Student: A proline in one of the target's loops sits among the side chains of this nanobody. The target is pimeloyl-ACP methyl ester carboxylesterase, and numbering runs sequentially along each chain, with no antibody scheme.

Target: MDDLRSVDVGEVRLAYRVAGDPKSPPLILLHGVGSDGSSWNPVVPGLAREWRVYVPDLRGFGRSDWPGRYSFELMATDLLGFLDALGLDRVVLTGHSMGGVVSYLLALDHPDRVSALVLVETPPPLPQRRPEPQRPDGQDGPLGFDWPVRPAIVGQVNRPDPCWWQRLAEITAPTLVVAGGPASPFSQKEIDAMAARLPAGQLVTIAVGHGVHKEAPEEFVSVVRRFLAGVRPG

Starting nanobody: QWQLVESGGGLVQAGGSLRLSCTASGFTVSMYPIGWYRQTAGNEREWVAIILSDGDTNYADSVKGRFTISRDNAKNTVYLQMNSLKPEDTAVYYCAAYDPWDDDMSWGQGTPVTVSS

Folding the sequences together gives this model.
């Protein structure tokens, strides 16, 4: 049985899955640019023991709408609409890579909606020199994402809004930064600097590379649960 | 189309040295993280070394001080210099380029290295 649901969040409809007790506090898992919500499957059962876990596909990915226009800000607006449409007041946001950027942007603009952040292998908002993606010919077959999302996201990763770095210091929500360690293709020094910028930031390294929740799901769940136990309302 | 071709593998005695090459086509090696991995039969691939686009390098603890990753941008090639080789370094060595836009690795076909006692 396919548990896939959808919800109108304003400009688009988002597909999502949900697990856990409906009375448990809400936690949202946001995927990276090369995947969809199913990338979180290995960790959902462990998190769903204590959390109502929502796993949407972001715009342009998976079973959500593919509107042809993409930015981190548009995705953060979709996420706000997702919270509103589902009646979710304050949530834990857990984001991998691109999903981490979406998560901290929501926390910047709507701090009252975010109880805690978990940023997994998330690029800091510092200028980058990633090459522009080239669309493959039709020889690759159907894509699992809307191609225009890639040049849009690459452009923002390379030239982020300069205010985002400065404003990270405004995020008072408890934040766990999960780094993939020396095997990661991402600069661990820059991730470390982002964690230091966050007033309530903590850094944990799970040294398995970029795909932390896929490569070390049990360690990831253990680390996240320990962090969240310290931030639950008492 | 991204291609990676490893070369330089072979048979070497313990304590010896070997230099592996990974030549890329379809992309520029200096723009992507490039790593070396190794695999023995029946086991998962083990990360060995990585060079980031800014030139920073990292190594697995098992090879630190013995292996050096480098690149030659004019030849679009990444190297793994392996010194003080041990029998436990015996494996098929793969280079891989990380495509951050697919969250995925593009792999070469591998070059076997055998270190005899």
């Amino acid at each position: 049985m396919d548990d896939l649901r959808s919800v109108d969040v304003g400009e688009v409809r988002l597909a999502y899955r949900v697990a856990g007790d409906p009375k448990s506090p809400p936690l949202i898992l946001l995927h990276g640019v090369g995947s969809d919500g199913s990338s979180w499957n290995p960790v959902v059962p462990g998190l769903a023991r204590e959390w109502r876990v929502y796993v949407p596909d972001l715009r342009g990915f998976g079973r959500s709408d593919w509107p042809g226009r993409y930015s981190f800000e548009l995705m953060a607006t979709d996420l706000l609409g997702f919270l509103d449409a589902l009646g979710l007041d304050r949530v834990v946001l857990t984001g991998h890579s691109m999903g981490g950027v979406v998560s901290y942007l929501l926390a910047l603009d709507h701090p009252d909606r975010v109880s805690a952040l978990v940023l997994v292998e998330t690029p800091p908002p510092l200028p980058q020199r990633r090459p522009e993606p080239q669309r493959p010919d039709g020889q690759d077959g159907p894509l699992g994402f809307d191609w225009p999302v890639r040049p849009a996201i690459v452009g923002q990763v390379n030239r982020p809004d300069p205010c985002w770095w400065q404003r990270l210091a405004e995020i008072t929500a408890p934040t766990l930064v999960v780094a993939g360690g020396p095997a990661s293709p991402f600069s661990q020094k820059e991730i470390d600097a982002m964690a230091a910028r966050l007033p309530a930031g903590q850094l944990v390294t799970i040294a398995v590379g970029h795909g932390v929740h896929k490569e070390a799901p049990e360690e990831f769940v253990s680390v996240v649960r320990r962090f969240l136990a310290g931030v639950r309302p008492g | 189309q991204w291609q990676l071709v490893e070369s330089g593998g072979g048979l070497v005695q313990a304590g010896g040295s070997l230099r592996l090459s990974c030549t890329a086509s379809g992309f520029t090696v200096s723009m992507y993280p490039i790593g070396w991995y190794r695999q023995t039969a029946g086991n998962e691939r083990e990360w060995v070394a990585i060079i980031l686009s800014d030139g920073d390098t990292n190594y697995a603890d098992s090879v630190k001080g013995r292996f050096t990753i480098s690149r030659d941008n004019a030849k679009n090639t990444v190297y793994l210099q392996m010194n003080s080789l041990k029998p436990e370094d015996t494996a098929v060595y793969y280079c891989a380029a990380y495509d951050p836009w697919d969250d995925d690795m593009s792999w070469g076909q591998g070059t076997p290295v055998t270190v005899s006692s």

What surrounds that proline?

Tutor: It is Pro185, met by the binder's Pro33, Leu52 and Tyr98. Elsewhere, CDR1 rests on target Pro131, and CDR3 reaches target Arg150. These structures are computed rather than measured, as is every verdict on whether an edit strengthens, weakens or maintains binding.

Student: What does phenylalanine in place of Met105 do? That CDR3 methionine has no lasting contact with the target.

Tutor: Predicted affinity is far higher, and this variant becomes the working design. Phe105 lies against target Pro185, while binder Trp101 gains target Pro133 and binder Asp103 leaves target Gly34. A flat aromatic ring probably offers the proline a better surface than a flexible chain does.

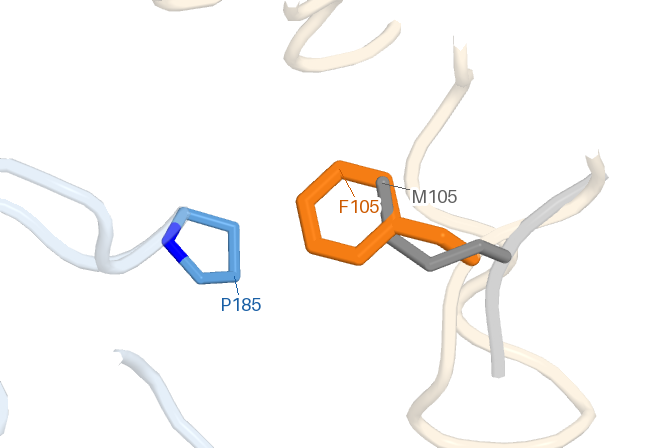
Phenylalanine in place of Met105 near target Pro185, with the old side chain gray, the new one orange and the target's residues blue. Each close-up shows one of several predicted models, with close polar atoms joined by dashes; the description keeps to bonds found in a majority of the models.

Student: And serine in place of Asn58? This CDR2 asparagine touches target Pro182 and hydrogen-bonds to its backbone.

Tutor: That is predicted to be harmful, so Asn58 stays. Serine still touches Pro182, and binder Leu52 picks up target Ser187, but the hydrogen bond is gone. Serine is likely too short to make it.

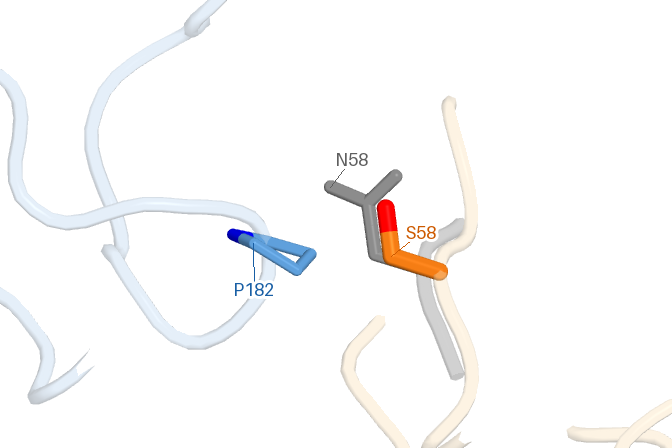
Serine in place of Asn58, beside target Pro182.

Student: What about glutamine in place of Leu52, the CDR2 residue leaning on target Pro185?

Tutor: Predicted affinity is lower, and leucine is kept. Glutamine hydrogen-bonds to the backbone of target Ser184, but the proline contact disappears, as does the salt bridge from binder Asp56 to target Lys189. The new bond apparently cannot repay those losses.

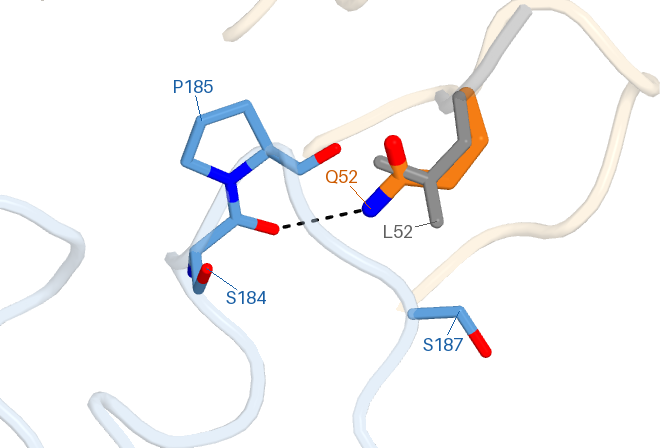
Glutamine in place of Leu52, with target Ser184, Pro185 and Ser187.

Student: Suppose we put leucine in place of Asp56, the CDR2 partner of that lysine.

Tutor: The edit is predicted to be harmful and is dropped. Leucine finds no stable partner, and binder Trp101 loses its backbone hydrogen bond to target Arg150. Removing the negative charge opposite the lysine is the likely cost.

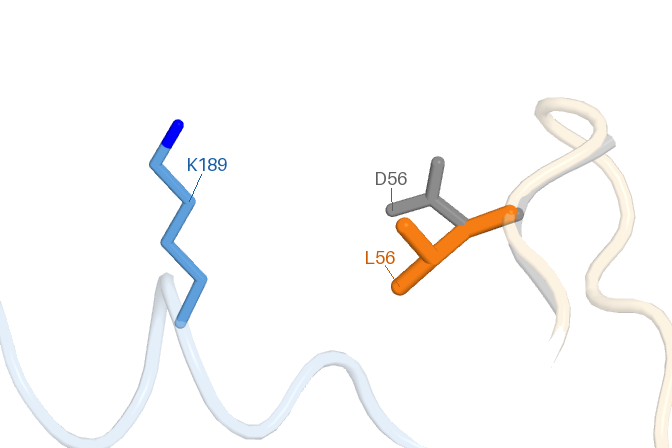
Leucine in place of Asp56, near target Lys189.

Student: In CDR1, Pro33 rests against target Pro185. How does methionine in place of Pro33 fare?

Tutor: Predicted affinity is far lower, so the working design stands. No reliable arrangement of the complex emerges, leaving no contacts to interpret. The longer side chain may simply lack room.

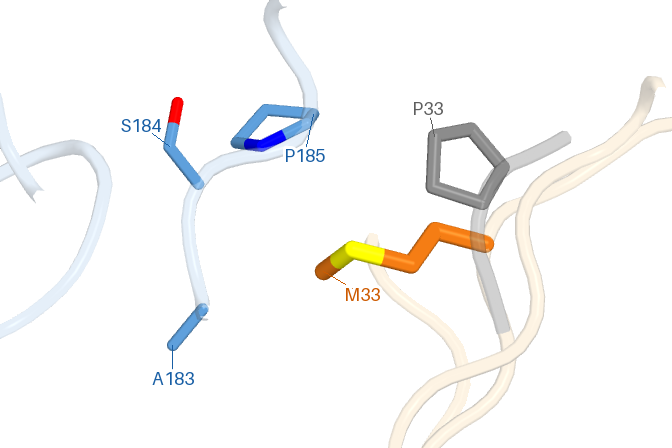
Methionine in place of Pro33, with target Ala183, Ser184 and Pro185.

Student: Take tyrosine in place of Ile50 together with isoleucine in place of Phe105. Ile50, in CDR2, only grazes the target from Pro182 to Pro185, while Phe105 lies on Pro185.

Tutor: The pair is predicted to be very harmful, and neither edit is kept. Tyr50 presses on target Ala183 and Ser184, Ile105 has no steady partner, and the binder shifts. Its Pro100 meets target Pro185 and Phe186, while its Tyr98 leaves Phe186. Its Trp101 trades target Pro133 and the Arg150 hydrogen bond for target Phe72. Added bulk at 50, the lost ring at 105, or both could be responsible.

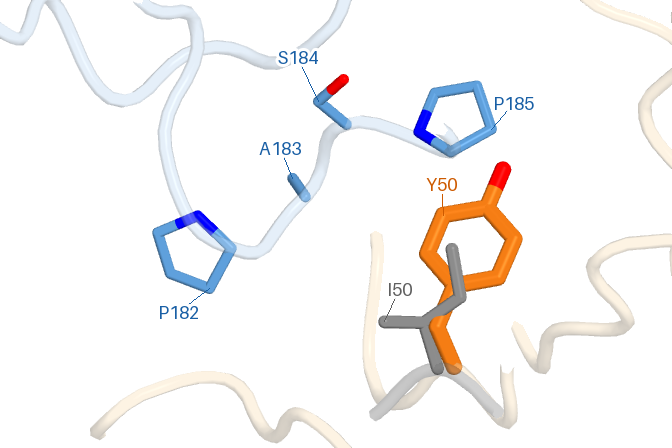
Tyrosine in place of Ile50, with target Pro182, Ala183, Ser184 and Pro185.

Student: How about leucine in place of Tyr32 plus tryptophan in place of Asn58? The CDR1 tyrosine touches target Pro131, and the asparagine bonds to target Pro182.

Tutor: Predicted affinity falls steeply, and both are left behind. The binder's placement is too uncertain to read. Losing the asparagine's hydrogen bond would fit the serine result, but this variant cannot separate the two edits.

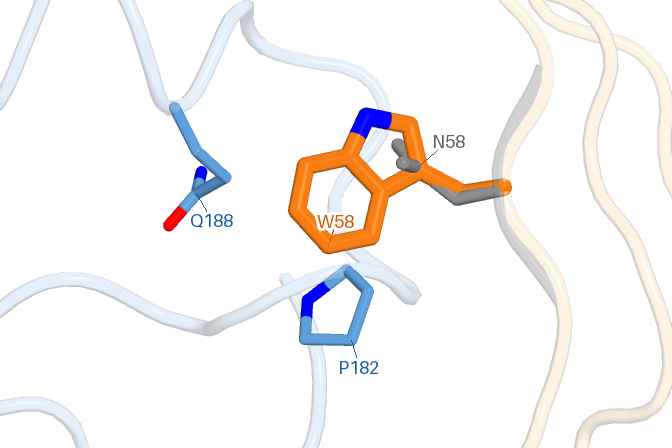
Tryptophan in place of Asn58 near target Pro182 and Gln188, with the variant laid onto the earlier design's pose.

Student: And histidine in place of Tyr32 with phenylalanine in place of Leu52? The old residues contact target Pro131 and Pro185, respectively.

Tutor: Together they are predicted to be very harmful, so the working design is unchanged. Again there is no trustworthy complex. Phenylalanine might crowd the loop, though histidine could also contribute.

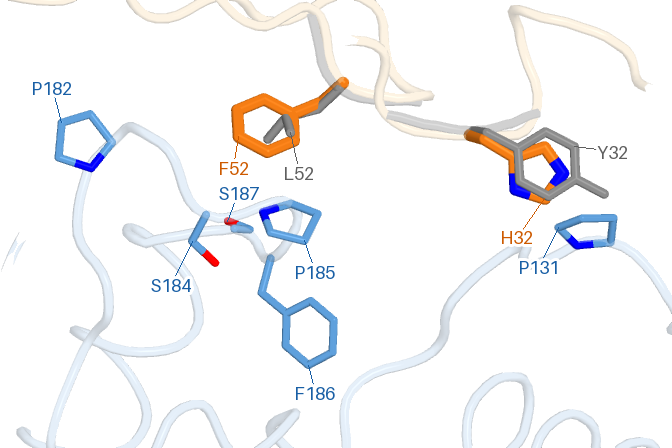
Phenylalanine in place of Leu52 and histidine in place of Tyr32, laid onto the earlier design's pose, with target residues including Pro131, Pro185 and Phe186.

Student: Binder Met31 also touches target Pro131. What happens with leucine in place of Met31?

Tutor: It is predicted to be harmless but brings no gain, so methionine remains. Leucine makes the same contact, suggesting that either nonpolar chain serves.

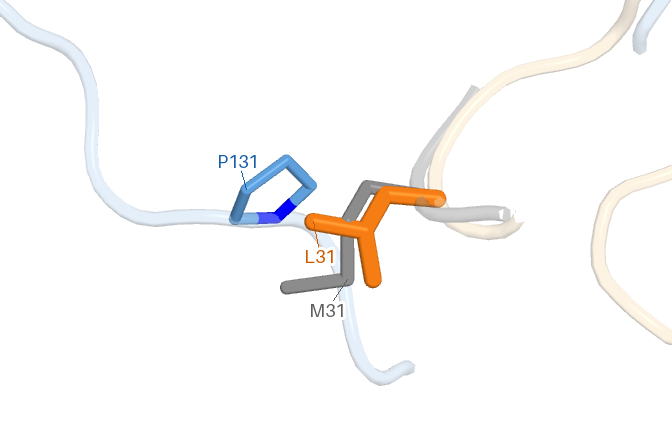
Leucine in place of Met31, beside target Pro131.

Student: What of aspartate in place of Met31 combined with serine in place of Pro33, at the contacts with target Pro131 and Pro185?

Tutor: Predicted affinity is higher, and both enter the working design. Asp31 still touches Pro131. Ser33 stays against Pro185 and adds a hydrogen bond to its backbone. A small hydroxyl-bearing residue plausibly fits where methionine may not, although neither edit can be credited alone.

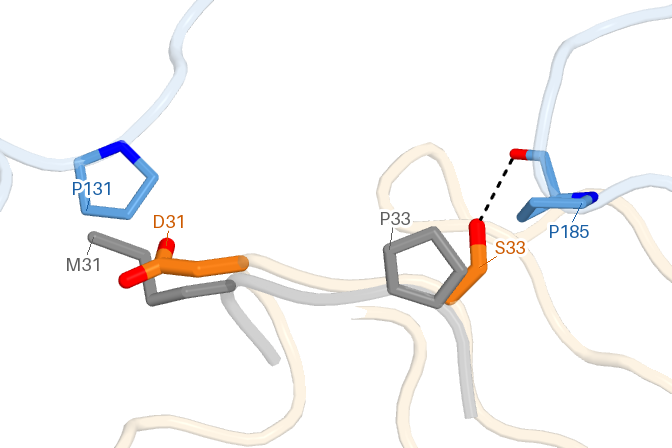
Aspartate in place of Met31 and serine in place of Pro33, with target Pro131 and Pro185.

Student: In CDR3, Asp103 now hydrogen-bonds to target His210. What does tyrosine in place of Asp103 do?

Tutor: Predicted affinity is about the same, and aspartate stays. Tyrosine only brushes target Arg150, and the binder shifts. Its Asp99 forms a salt bridge with target Arg130, and its Pro100 meets target Pro185 and Phe186. Meanwhile its Tyr98 leaves Phe186, and its Trp101 loses packing against target Arg150 and Val154. The gains and losses seem to cancel.

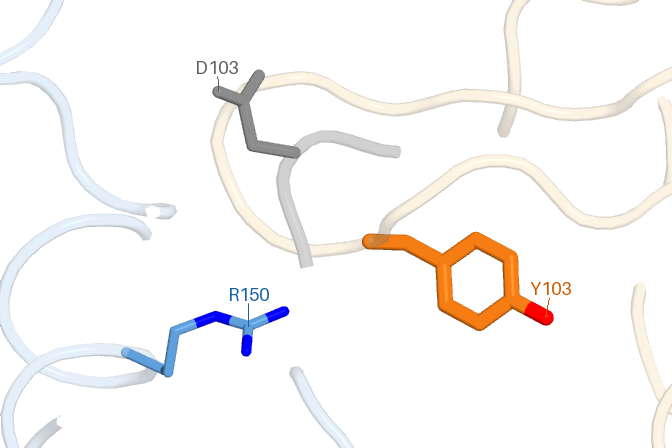
Tyrosine in place of Asp103 near target Arg150, with the old binder laid onto the new pose.

Student: And tyrosine in place of Pro100? In the working design, this CDR3 proline scarcely reaches target Val33 and Arg130.

Tutor: That is predicted to be helpful and is carried forward. Tyr100 settles against target Arg130 and Phe186, though binder Asp103 loses its bond to target His210. The larger ring probably fills space that proline leaves open, and aromatic rings pair well with both arginine and phenylalanine.

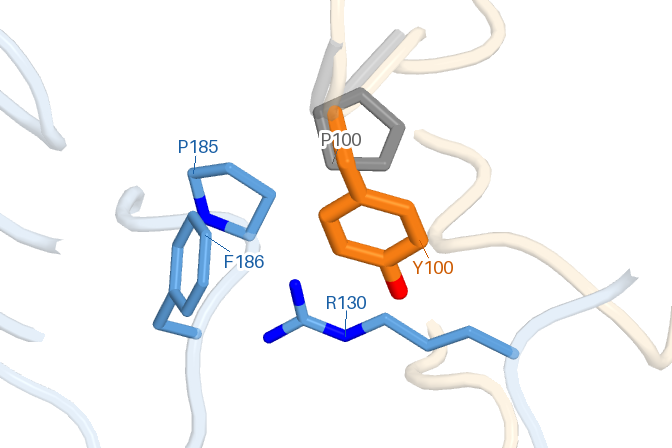
Tyrosine in place of Pro100, with target Arg130, Pro185 and Phe186.

Student: Returning to the hydrogen bond with target Pro182, what about isoleucine in place of Asn58?

Tutor: Predicted affinity is far lower, so asparagine is retained. The binder adopts a different pose, with Ile58 against target Pro142. Isoleucine's side chain cannot hydrogen-bond, which supports the idea that Asn58 helps position the binder.

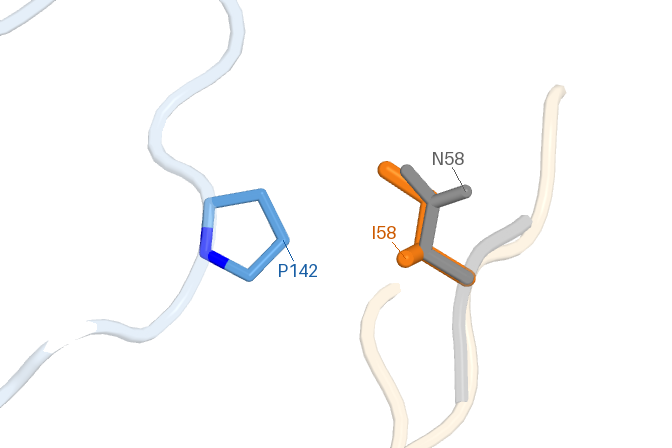
Isoleucine in place of Asn58 near target Pro142, with the old binder laid onto the new pose.

Student: How does isoleucine in place of Tyr32 fare, at the contact with target Pro131?

Tutor: It is predicted to be harmless, without benefit, and tyrosine stays. Isoleucine also rests on Pro131, so a ring seems unnecessary. That casts suspicion on the partner edits in the earlier Tyr32 pairs, without clearing leucine or histidine.

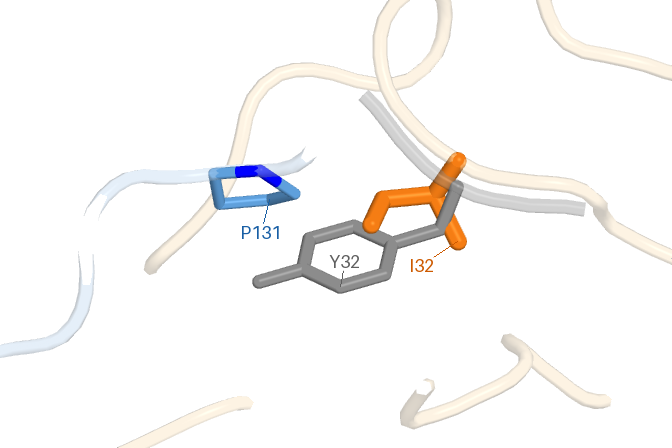
Isoleucine in place of Tyr32, beside target Pro131.

Student: Which variant ranks highest overall?

Tutor: The one carrying Asp31, Ser33, Tyr100 and Phe105. Its predicted affinity is far higher than the start's, and its interface is modelled with confidence.

Its sequence: QWQLVESGGGLVQAGGSLRLSCTASGFTVSDYSIGWYRQTAGNEREWVAIILSDGDTNYADSVKGRFTISRDNAKNTVYLQMNSLKPEDTAVYYCAAYDYWDDDFSWGQGTPVTVSS

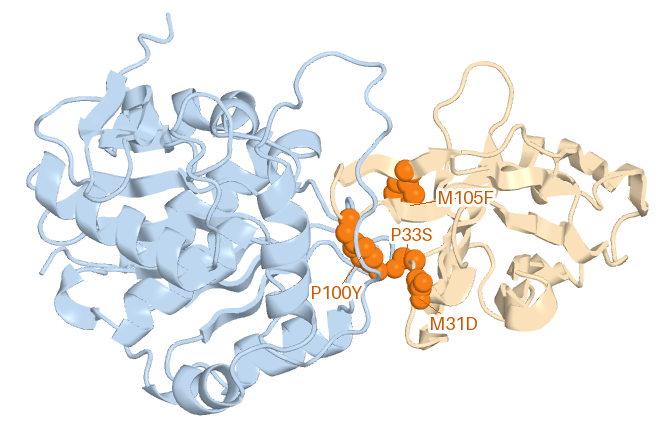
The whole final complex, with the target pale blue, the binder pale orange and the side chains that differ from the start as orange spheres.

Student: So what does this target want from a binder?

Tutor: The predictions favor surrounding the target's Pro182 to Ser187 loop with nonpolar and aromatic side chains, here Trp47, Ile50, Leu52, Tyr98 and Tyr100, while Asn58 and a small Ser33 hydrogen-bond to its backbone. They also favor phenylalanine at binder position 105, although its Pro185 contact is not evident in the final complex, so contacts explain that gain only partly.

Beyond the loop, binder Trp101 lies against the target helix bearing Arg150, Ile153 and Val154. Binder Asp56, Asp102 and Asp103 pair with target Lys189, Arg150 and Lys214, respectively. Binder positions 31, 32 and 103 tolerate some change. The predictions argue against replacing Asn58, removing the charge at 56, making 52 polar or putting a long chain at 33, and, less certainly, against bulky rings at 50 and 52.